The surface this binder covers is a stretch of beta strands, where aromatic and small aliphatic side chains lie among charged ones, bordered by loops. It belongs to a DUF1579 domain-containing protein from Streptosporangiales.

Target sequence: MGGGVSSEVARLAFFAGAWEGHGKFLDTGIAQPVLRVEGAFRHRGHWLEQRFSWIEQGEGLDVLEATRLWGYDAAERRFVSEWFDSRGRRATVTSPGWTGDRLVAEAVILDGGHRVQARETFVRVGDDEWRHLAEADTGQGWTLIEEQTLRRVG

The binder is a 63-residue minibinder with three helices.

Starting sequence: GGFYYVILYLIVVAVIEEYKKRKPITEEEENEIKKELQKLAVNLLSKGYTFEEIREELEKKLS

Co-folded model of the target and the binder:
Amino acid sequence: MGGGVSSEVARLAFFAGAWEGHGKFLDTGIAQPVLRVEGAFRHRGHWLEQRFSWIEQGEGLDVLEATRLWGYDAAERRFVSEWFDSRGRRATVTSPGWTGDRLVAEAVILDGGHRVQARETFVRVGDDEWRHLAEADTGQGWTLIEEQTLRRVG
Amino acid sequence: GGFYYVILYLIVVAVIEEYKKRKPITEEEENEIKKELQKLAVNLLSKGYTFEEIREELEKKLS
């Protein structure tokens, strides 16, 4: 049974395919640029890759991209993910996986010598739609920062 | 998706908190400033500005 990792990563299959996201800052309603996410299994299904790009501004965000890989840590019994972006920043992420239609992930964003504690919540709304919420720990508690709604486009 | 906007949000908050050390403002004034800075910051990020450049531009806006 040495392949338990691939069966666990398969539980993320919902995220495969192509998605378009529309988001905003929740306290002000200010819109964020349109996001495209492309998800695909890699390395014989042991990883789910997500590629992020921003397309709405018309100028081409040729420097604003990111890649995330999700895997499963069998020893710790949790999903793990690394995020790498086009500004040289990274984040480490973990999650126990789906609880119903919610997947909650804890993240540490590594920004130079600083660490930002963040939490993402993915809400499966239907086969072709999810919501993404992001919070950060500002030292005064968790602040809900943004919401994105993503719809399958391919 | 993207931790870009989490970082951007925190930059706006930091700029506003520094501004408040020099000038007391009401909650309503703070919210309007936040809206203006968030709109500017999102636009600058889309144009390829670094977070440091964005912070500098936001500070100039409030100078």
């Amino acid at each position: 049974m040495g392949g338990g990792v691939s069966s666990e990563v398969a539980r993320l299959a919902f995220f495969a395919g192509a998605w378009e996201g529309h988001g905003k800052f929740l306290d002000t309603g200010i819109a964020q640029p349109v996001l495209r996410v492309e998800g695909a299994f890699r390395h014989r299904g042991h990883w789910l890759e997500q590629r992020f790009s921003w397309i709405e501004q018309g100028e081409g965000l040729d420097v604003l991209e990111a890649t995330r890989l999700w895997g499963y840590d069998a020893a710790e019994r949790r999903f793990v993910s690394e995020w790498f972006d086009s500004r040289g920043r990274r984040a480490t992420v973990t999650s126990p996986g789906w609880t119903g239609d919610r997947l909650v992930a804890e993240a540490v964003i590594l920004d130079g010598g600083h660490r930002v504690q963040a939490r993402e919540t993915f809400v499966r709304v239907g086969d072709d739609e999810w919501r993404h919420l992001a919070e950060a720990d500002t030292g005064q508690g968790w602040t809900l920062i943004e919401e994105q709604t993503l719809r399958r486009v391919g | 998706g993207g931790f870009y906007y989490v970082i951007l949000y925190l930059i706006v908050v930091a700029v506003i908190e520094e501004y408040k050390k020099r000038k007391p403002i009401t909650e309503e004034e703070e919210n309007e400033i936040k809206k203006e800075l968030q709109k500017l910051a999102v636009n600058l990020l889309s144009k390829g500005y670094t977070f440091e450049e964005i912070r500098e531009e936001l500070e100039k806006k409030l100078s």

None of these binders has been made or tested, so every structure and outcome here is a prediction. Each trial makes replacements in the baseline, the best binder so far.

Trial 1. What do you predict for target engagement if we change Tyr4 to Trp and Tyr9 to Ile?

Result: Probably much weaker engagement. In the first helix, Trp4 still touches target Trp54 and Leu64 but loses the tyrosine's hydrogen bonds to target Glu65 and Ser86. Ile9 has no hydroxyl to offer target Asp27. Either loss could matter, and the starting design stays.

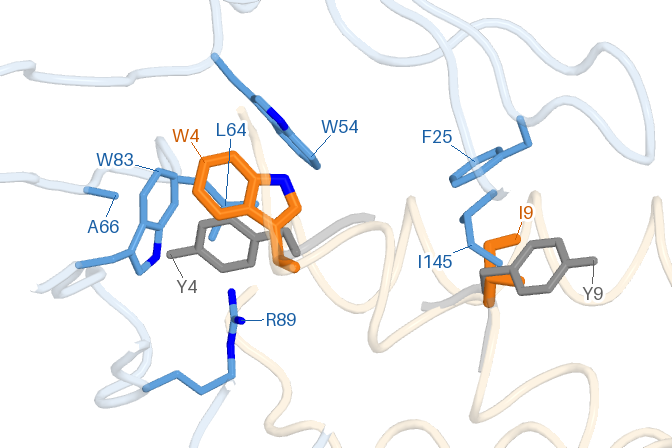
Tyr4 to Trp and Tyr9 to Ile near target Phe25, Trp54 and Leu64, with old side chains gray, new ones orange and target residues blue. In every panel, a dashed line is a polar contact in that particular model; the text follows the consensus of the predictions, so the two can differ.

Trial 2. Is binding diminished by Phe3 to Trp with Ser46 to Met?

Result: No, it is predicted to be enhanced. Ser46, in the second helix, touches target Gln57, whereas the longer, nonpolar methionine reaches target Pro33, Trp54 and Leu64, a plausible hydrophobic gain. Trp3, in the opening loop, keeps target Trp83, Ala91 and Ile109, and binder Tyr4 gains hydrogen bonds to target Trp83 and Asp85. Both replacements enter the baseline.

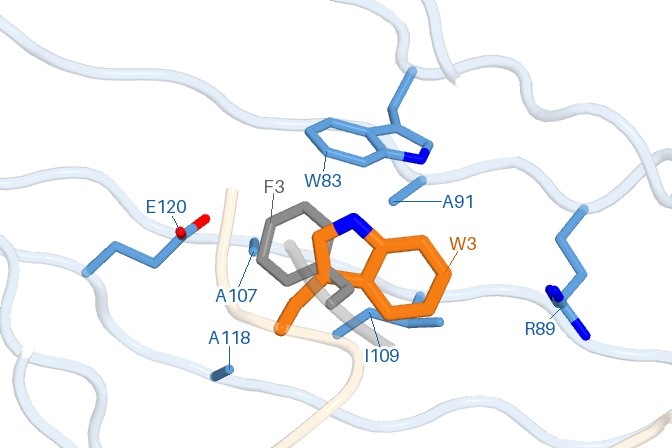
Phe3 to Trp among target Trp83, Ala91 and Ile109.

Trial 3. Can you say whether Ile7 to Val with Leu10 to Ile raises binding?

Result: It doesn't; predicted binding is about flat. The shorter Val7 leaves target Ile109 but keeps Val116, and position 10 only grazes the target either way. These first-helix sites seem to tolerate conservative changes. The baseline stands.

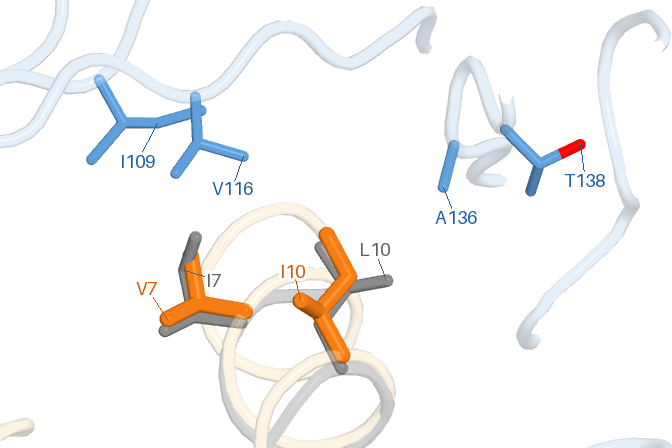
Ile7 to Val and Leu10 to Ile near target Ile109, Val116 and Ala136.

Trial 4. Would Leu45 to Pro, Gly48 to Ile and Phe51 to Leu disrupt binding?

Result: Yes, severely, in the model. Pro45 gives up target Leu64, Ile48 loses the glycine's backbone hydrogen bond to target Arg87, and Leu51 leaves target Arg89. Proline may also distort the second helix. None is kept.

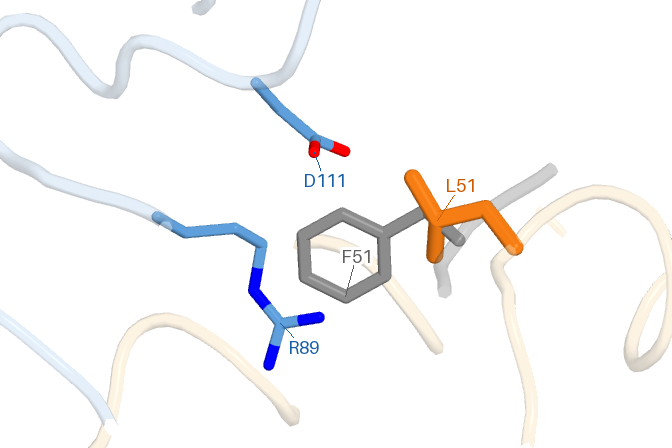
Phe51 to Leu beside target Arg89 and Asp111.

Trial 5. With Trp3 to Phe and Val6 to Ile, does the variant bind less or more avidly than the baseline?

Result: Less avidly, by prediction. Phe3 actually touches more of the target, but the bulkier Ile6 trades target Ala118 and Ala136 for Ile109, and binder Tyr4 switches its hydrogen bonds back to target Glu65 and Ser86. We cannot separate these effects, and keep neither replacement.

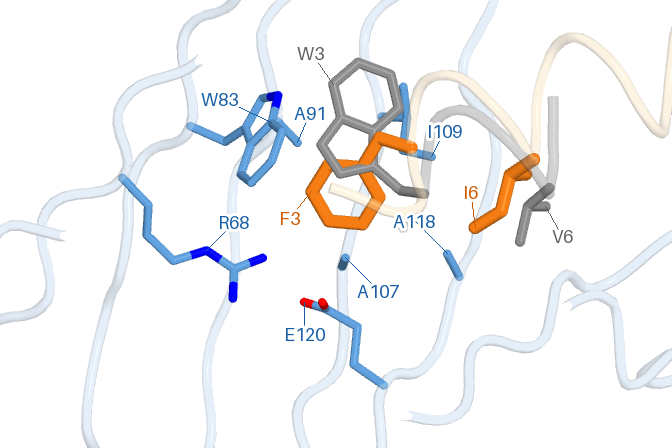
Trp3 to Phe and Val6 to Ile near target Trp83, Ile109 and Ala118.

Trial 6. Is Trp3 to Met with Tyr4 to Trp and Lys34 to Arg a gain, a loss or neutral for binding?

Result: A large predicted loss. Met3 keeps its predecessor's partners, and Arg34 preserves the salt bridge to target Asp27. Suspicion falls on Trp4, which loses contact with target Trp54 and the hydrogen bond to target Trp83. The baseline remains.

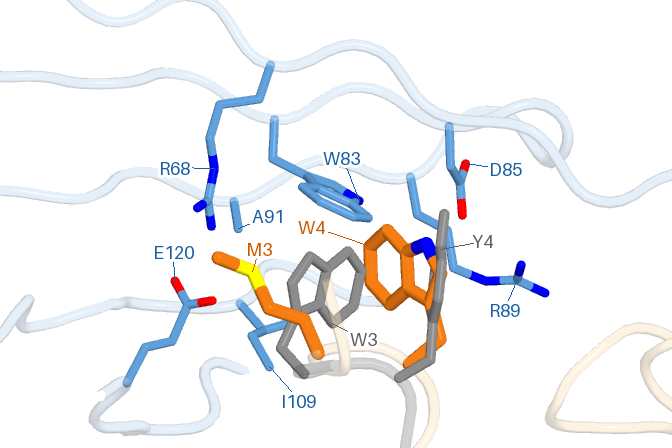
Tyr4 to Trp and Trp3 to Met near target Trp83, Asp85 and Ile109.

Trial 7. What consequence for engagement do you expect from Lys35 to Ile and Met46 to Val?

Result: Probably weaker engagement. Val46 makes a backbone hydrogen bond with target Asp62 but appears too short for the patch of target Pro33, Trp54 and Leu64. Ile35 keeps target Thr28 and loses Ile30. Both replacements are dropped.

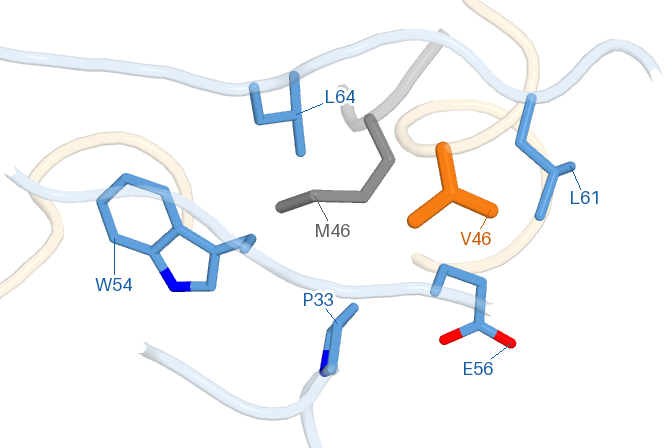
Met46 to Val near target Pro33, Trp54 and Leu64.

Trial 8. Is binding diminished in the variant with Glu27 to Lys and Asn31 to Phe?

Result: No, computed binding is enhanced. In the second helix, Asn31 only brushes target Thr28, while the phenylalanine ring rests against it, perhaps covering more of that loop. Lys27 makes no lasting contact, though its reversed charge could contribute. Both are carried forward.

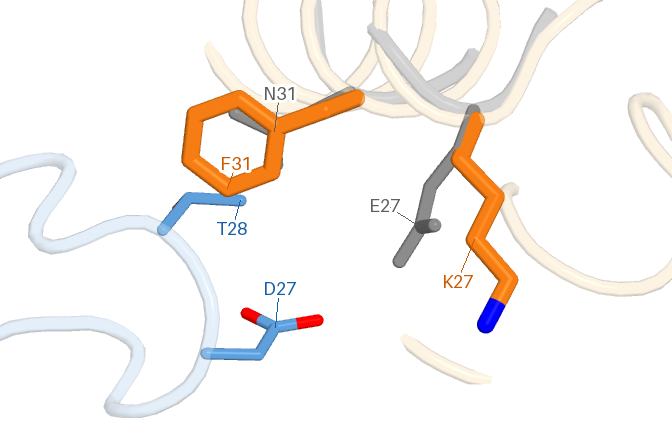
Asn31 to Phe and Glu27 to Lys, shown with target Asp27 and Thr28.

Trial 9. Does Leu8 to Arg with Lys47 to Glu raise binding?

Result: It doesn't; it lowers predicted binding sharply. Leu8 hardly meets the target, whereas Arg8 forms a salt bridge with target Asp27. But Glu47 leaves target Leu61 and the whole binder shifts, taking Trp3 off target Trp83 and Tyr4 off target Trp54 and Leu64. The new charge pair apparently cannot compensate, and the baseline holds.

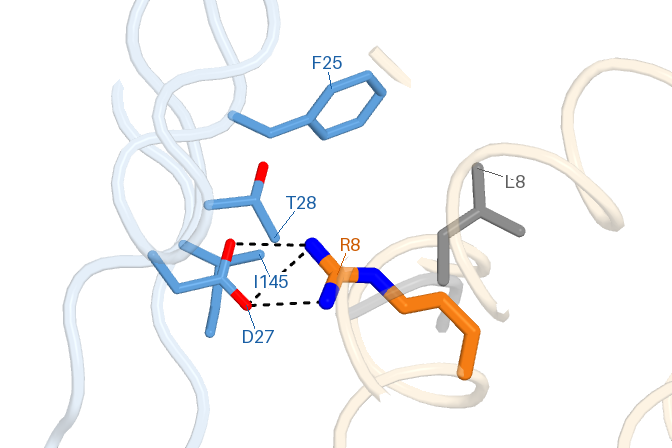
Leu8 to Arg near target Phe25, Asp27 and Thr28.

Trial 10. Would Tyr5 to Gln, Met46 to Trp and Gly48 to Glu disrupt binding?

Result: Yes, modelled binding is badly disrupted. Gln5 keeps the same neighbours but offers target Phe25 no aromatic ring. The bulky Trp46 spreads onto target Ile55, Glu56 and Val63 while leaving Leu64, and position 48 still only skims target Arg87. Fit may matter more than reach here. We keep none.

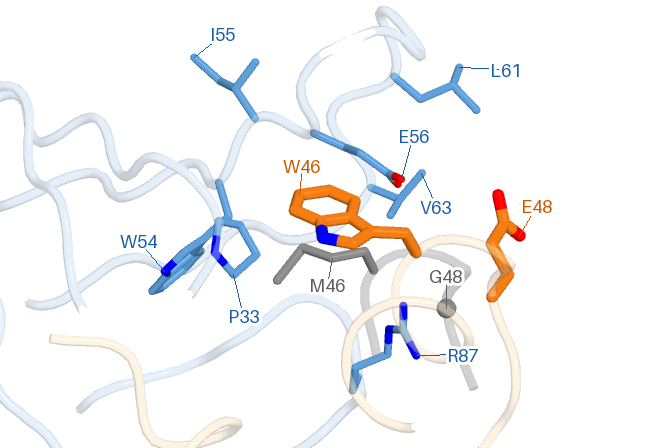
Met46 to Trp and Gly48 to Glu near target Pro33, Trp54 and Arg87.

Trial 11. May I ask whether Gln38 to Phe with Leu45 to Phe binds less or more avidly than the baseline?

Result: Far less avidly, by prediction. Gln38, in the second helix, hydrogen-bonds to target Asp27 and Thr28. Phenylalanine cannot, and it also loses target Ile30. Phe45 gains contact with target Leu64 and a backbone hydrogen bond to Arg87, so position 38 is the likelier cause. The baseline is unchanged.

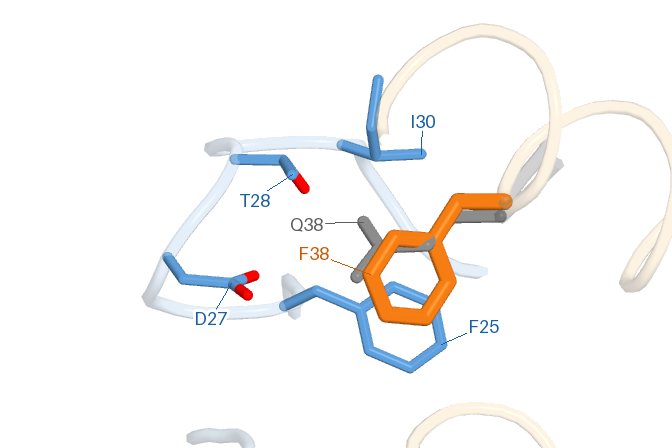
Gln38 to Phe beside target Phe25, Asp27, Thr28 and Ile30.

Trial 12. How would you label Ile7 to Phe, Lys35 to Ser and Gln38 to Asn: gain, loss or neutral?

Result: A large loss in computed binding. Phe7 moves from target Ile109 to Arg89 and Asp111, and little Ser35 scarcely reaches target Thr28 and Ile30. Asn38 keeps the hydrogen bond to target Thr28 but not Asp27, while binder Tyr4 loses those to target Trp83 and Asp85. No single cause stands out, and all three are discarded.

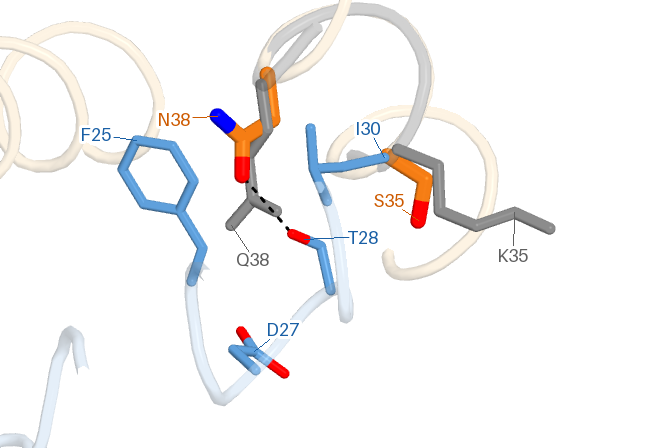
Gln38 to Asn and Lys35 to Ser near target Asp27, Thr28 and Ile30.

Trial 13. What happens to engagement with Gly2 to Leu, Met46 to Lys and Thr50 to Tyr?

Result: It probably becomes much weaker. Leu2 finds new packing, including target Phe52 and Trp83, and Tyr50 meets target Arg87. Lys46 pairs with target Glu56 but abandons target Trp54 and Leu64, suggesting that a charge is a poor substitute for nonpolar cover there. The baseline stays.

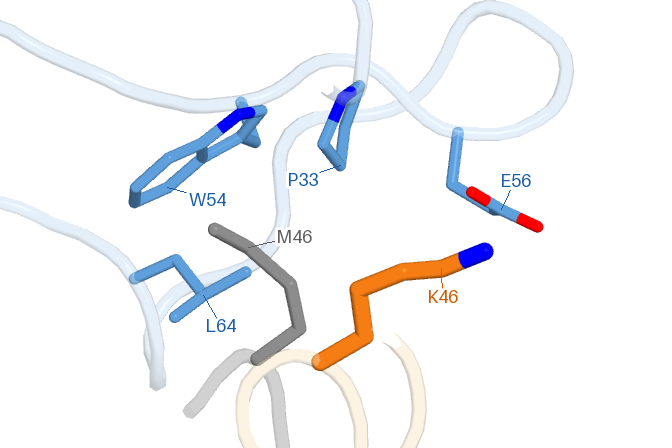
Met46 to Lys near target Trp54, Glu56 and Leu64.

Trial 14. Is binding diminished by Tyr5 to Phe, Gln38 to His and Glu59 to Lys?

Result: No, it is expected to be enhanced. Without the hydroxyl, Phe5 keeps its neighbours and adds target Pro33 and Trp54, which may suit a less polar ring. His38 retains the packing and the hydrogen bond to target Thr28, so the lost bond to target Asp27 seems dispensable. Lys59, in the third helix, has no stable contact. All three join the baseline, with the credit undivided.

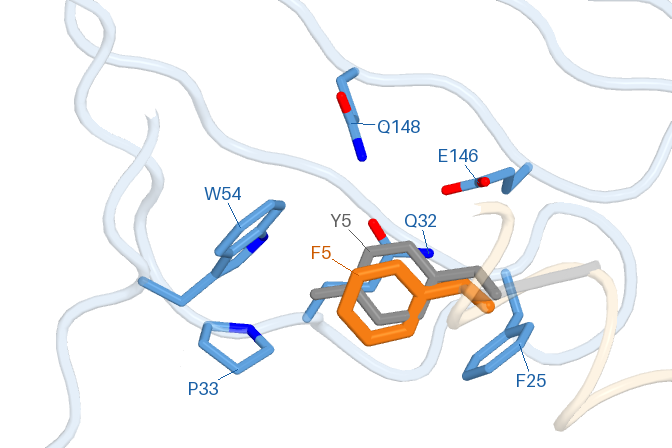
Tyr5 to Phe among target Phe25, Gln32, Pro33 and Trp54.

Trial 15. Would you say Tyr4 to His with Val42 to Leu raises binding?

Result: It doesn't; predicted binding falls steeply. The smaller His4 still hydrogen-bonds to target Asp85 but no longer reaches Trp83. Leu42 loses target Pro33, and binder His38 loses its hydrogen bond to target Thr28. Either replacement could be responsible, and neither stays.

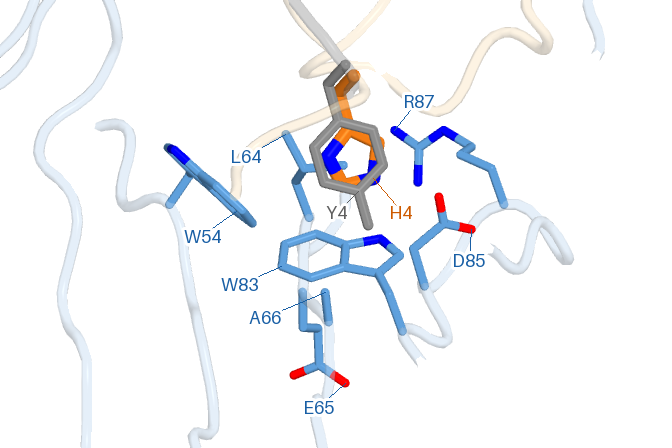
Tyr4 to His near target Trp54, Trp83 and Asp85.

Trial 16. Would Phe5 to Leu, Leu10 to Tyr and Phe31 to Ile disrupt binding?

Result: Yes, the prediction is far worse. The replacements remove the rings lying against target Phe25 and Thr28 and enlarge the side chain beside target Val116. The variant cannot be placed reliably on the target, however, so no new contacts explain the outcome. The baseline stands.

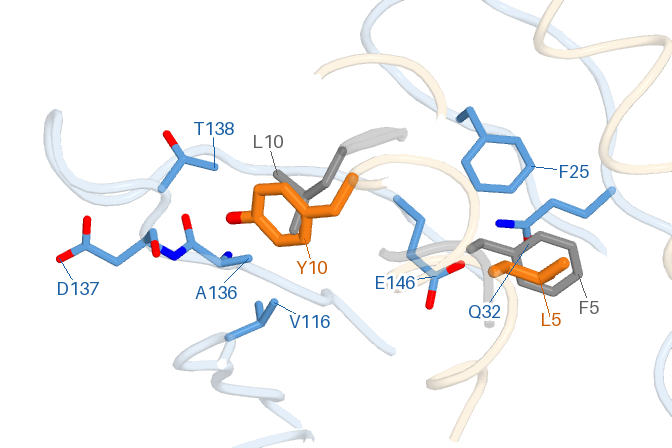
Phe5 to Leu and Leu10 to Tyr, shown with target Phe25, Gln32 and Val116.

Trial 17. Can you tell me whether Trp3 to Asn with Tyr4 to Trp binds less or more avidly?

Result: Less avidly, in the model. Trp3 lies broadly across the target's strands, including Val93, Ala107 and Ala118, whereas the small, polar asparagine keeps only target Ile109. Trp4 adds target Arg87 and Arg89 but forfeits the hydrogen bonds to target Trp83 and Asp85. Both changes plausibly cost something, and both are dropped.

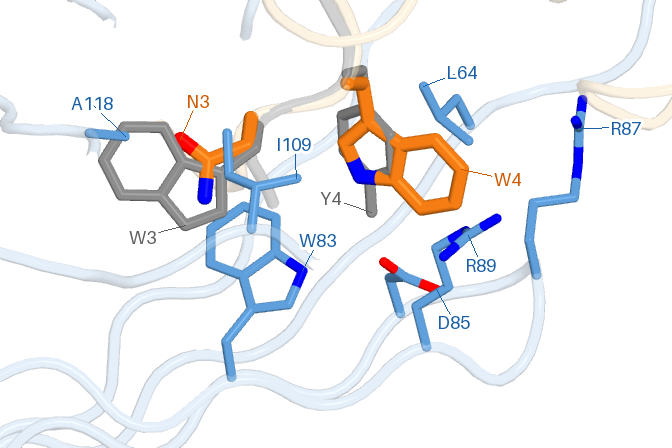
Tyr4 to Trp and Trp3 to Asn near target Trp83, Asp85 and Ile109.

Trial 18. Is Tyr4 to Trp with Arg55 to Tyr a gain, a loss or neutral?

Result: A loss in predicted binding. Trp4 again lacks the tyrosine's hydrogen bonds. In the third helix, Tyr55 gives up the arginine's salt bridge to target Asp111 and finds no lasting partner. Lost polar pairing is a reasonable explanation, and the baseline remains.

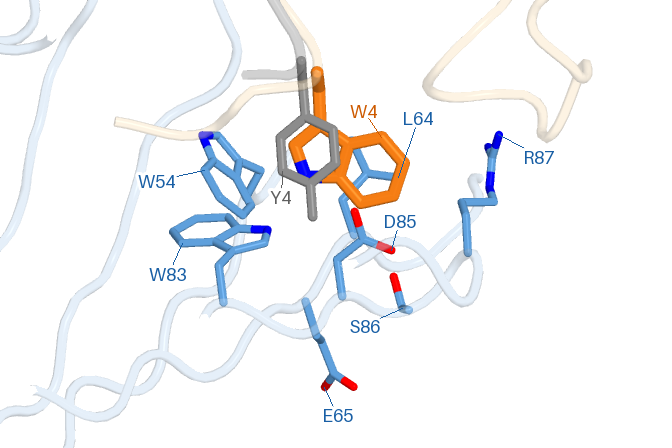
Tyr4 to Trp near target Trp54, Leu64, Trp83 and Asp85.

Trial 19. What do you predict for engagement after Phe5 to Leu, Phe31 to Asn and His38 to Asp?

Result: Probably much weaker engagement. Leu5 loses target Pro33 and Trp54, and Asn31 lets go of target Thr28. Asp38 keeps the hydrogen bond to target Thr28, but leaves target Phe25 and brings a negative charge near target Asp27, where repulsion is likely. None is kept.

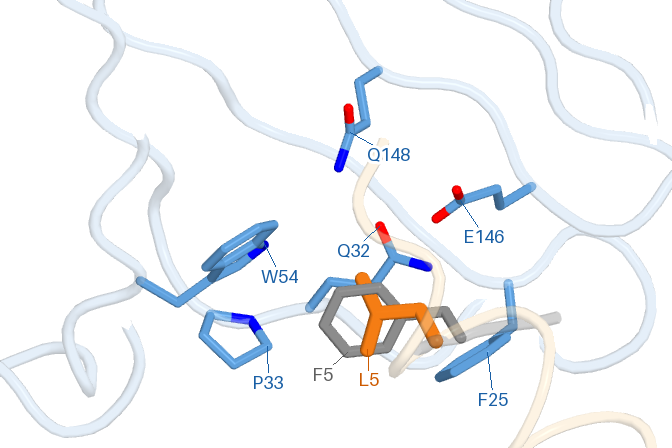
Phe5 to Leu near target Phe25, Pro33 and Trp54.

The best design is the baseline from trial 14, carrying Phe3 to Trp, Tyr5 to Phe, Glu27 to Lys, Asn31 to Phe, Gln38 to His, Ser46 to Met and Glu59 to Lys. It is predicted to bind far better than the start, with a confidently modelled interface.

Final sequence: GGWYFVILYLIVVAVIEEYKKRKPITKEEEFEIKKELHKLAVNLLMKGYTFEEIREELKKKLS

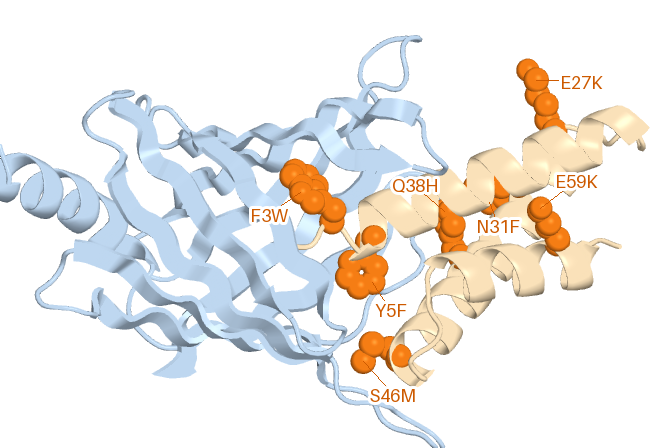
The final complex, with the target pale blue, the binder pale orange and side chains that differ from the start as orange spheres.

What, then, does this target want? Because replacements come in groups, each preference is an inference. The predictions favor an aromatic run at the binder's beginning: Trp3 across the strands around target Ile109, Tyr4 hydrogen-bonding to target Trp83 and Asp85, and Phe5 against target Phe25, Pro33 and Trp54. Every variant that replaces Tyr4 fares worse.

Along the second helix, they favor a flexible, nonpolar Met46 over target Pro33, Trp54 and Leu64, and a residue such as His38 that both packs against target Phe25 and hydrogen-bonds to target Thr28. Binder Phe31 and Lys35 also cover that threonine, while Lys34 and Arg55 pair with target Asp27 and Asp111, respectively.

The predictions disfavor short, charged or very bulky side chains at binder position 46, phenylalanine or an acid at 38, loss of the ring at 3 or 5, proline at 45, and new salt bridges that come at the expense of hydrophobic packing.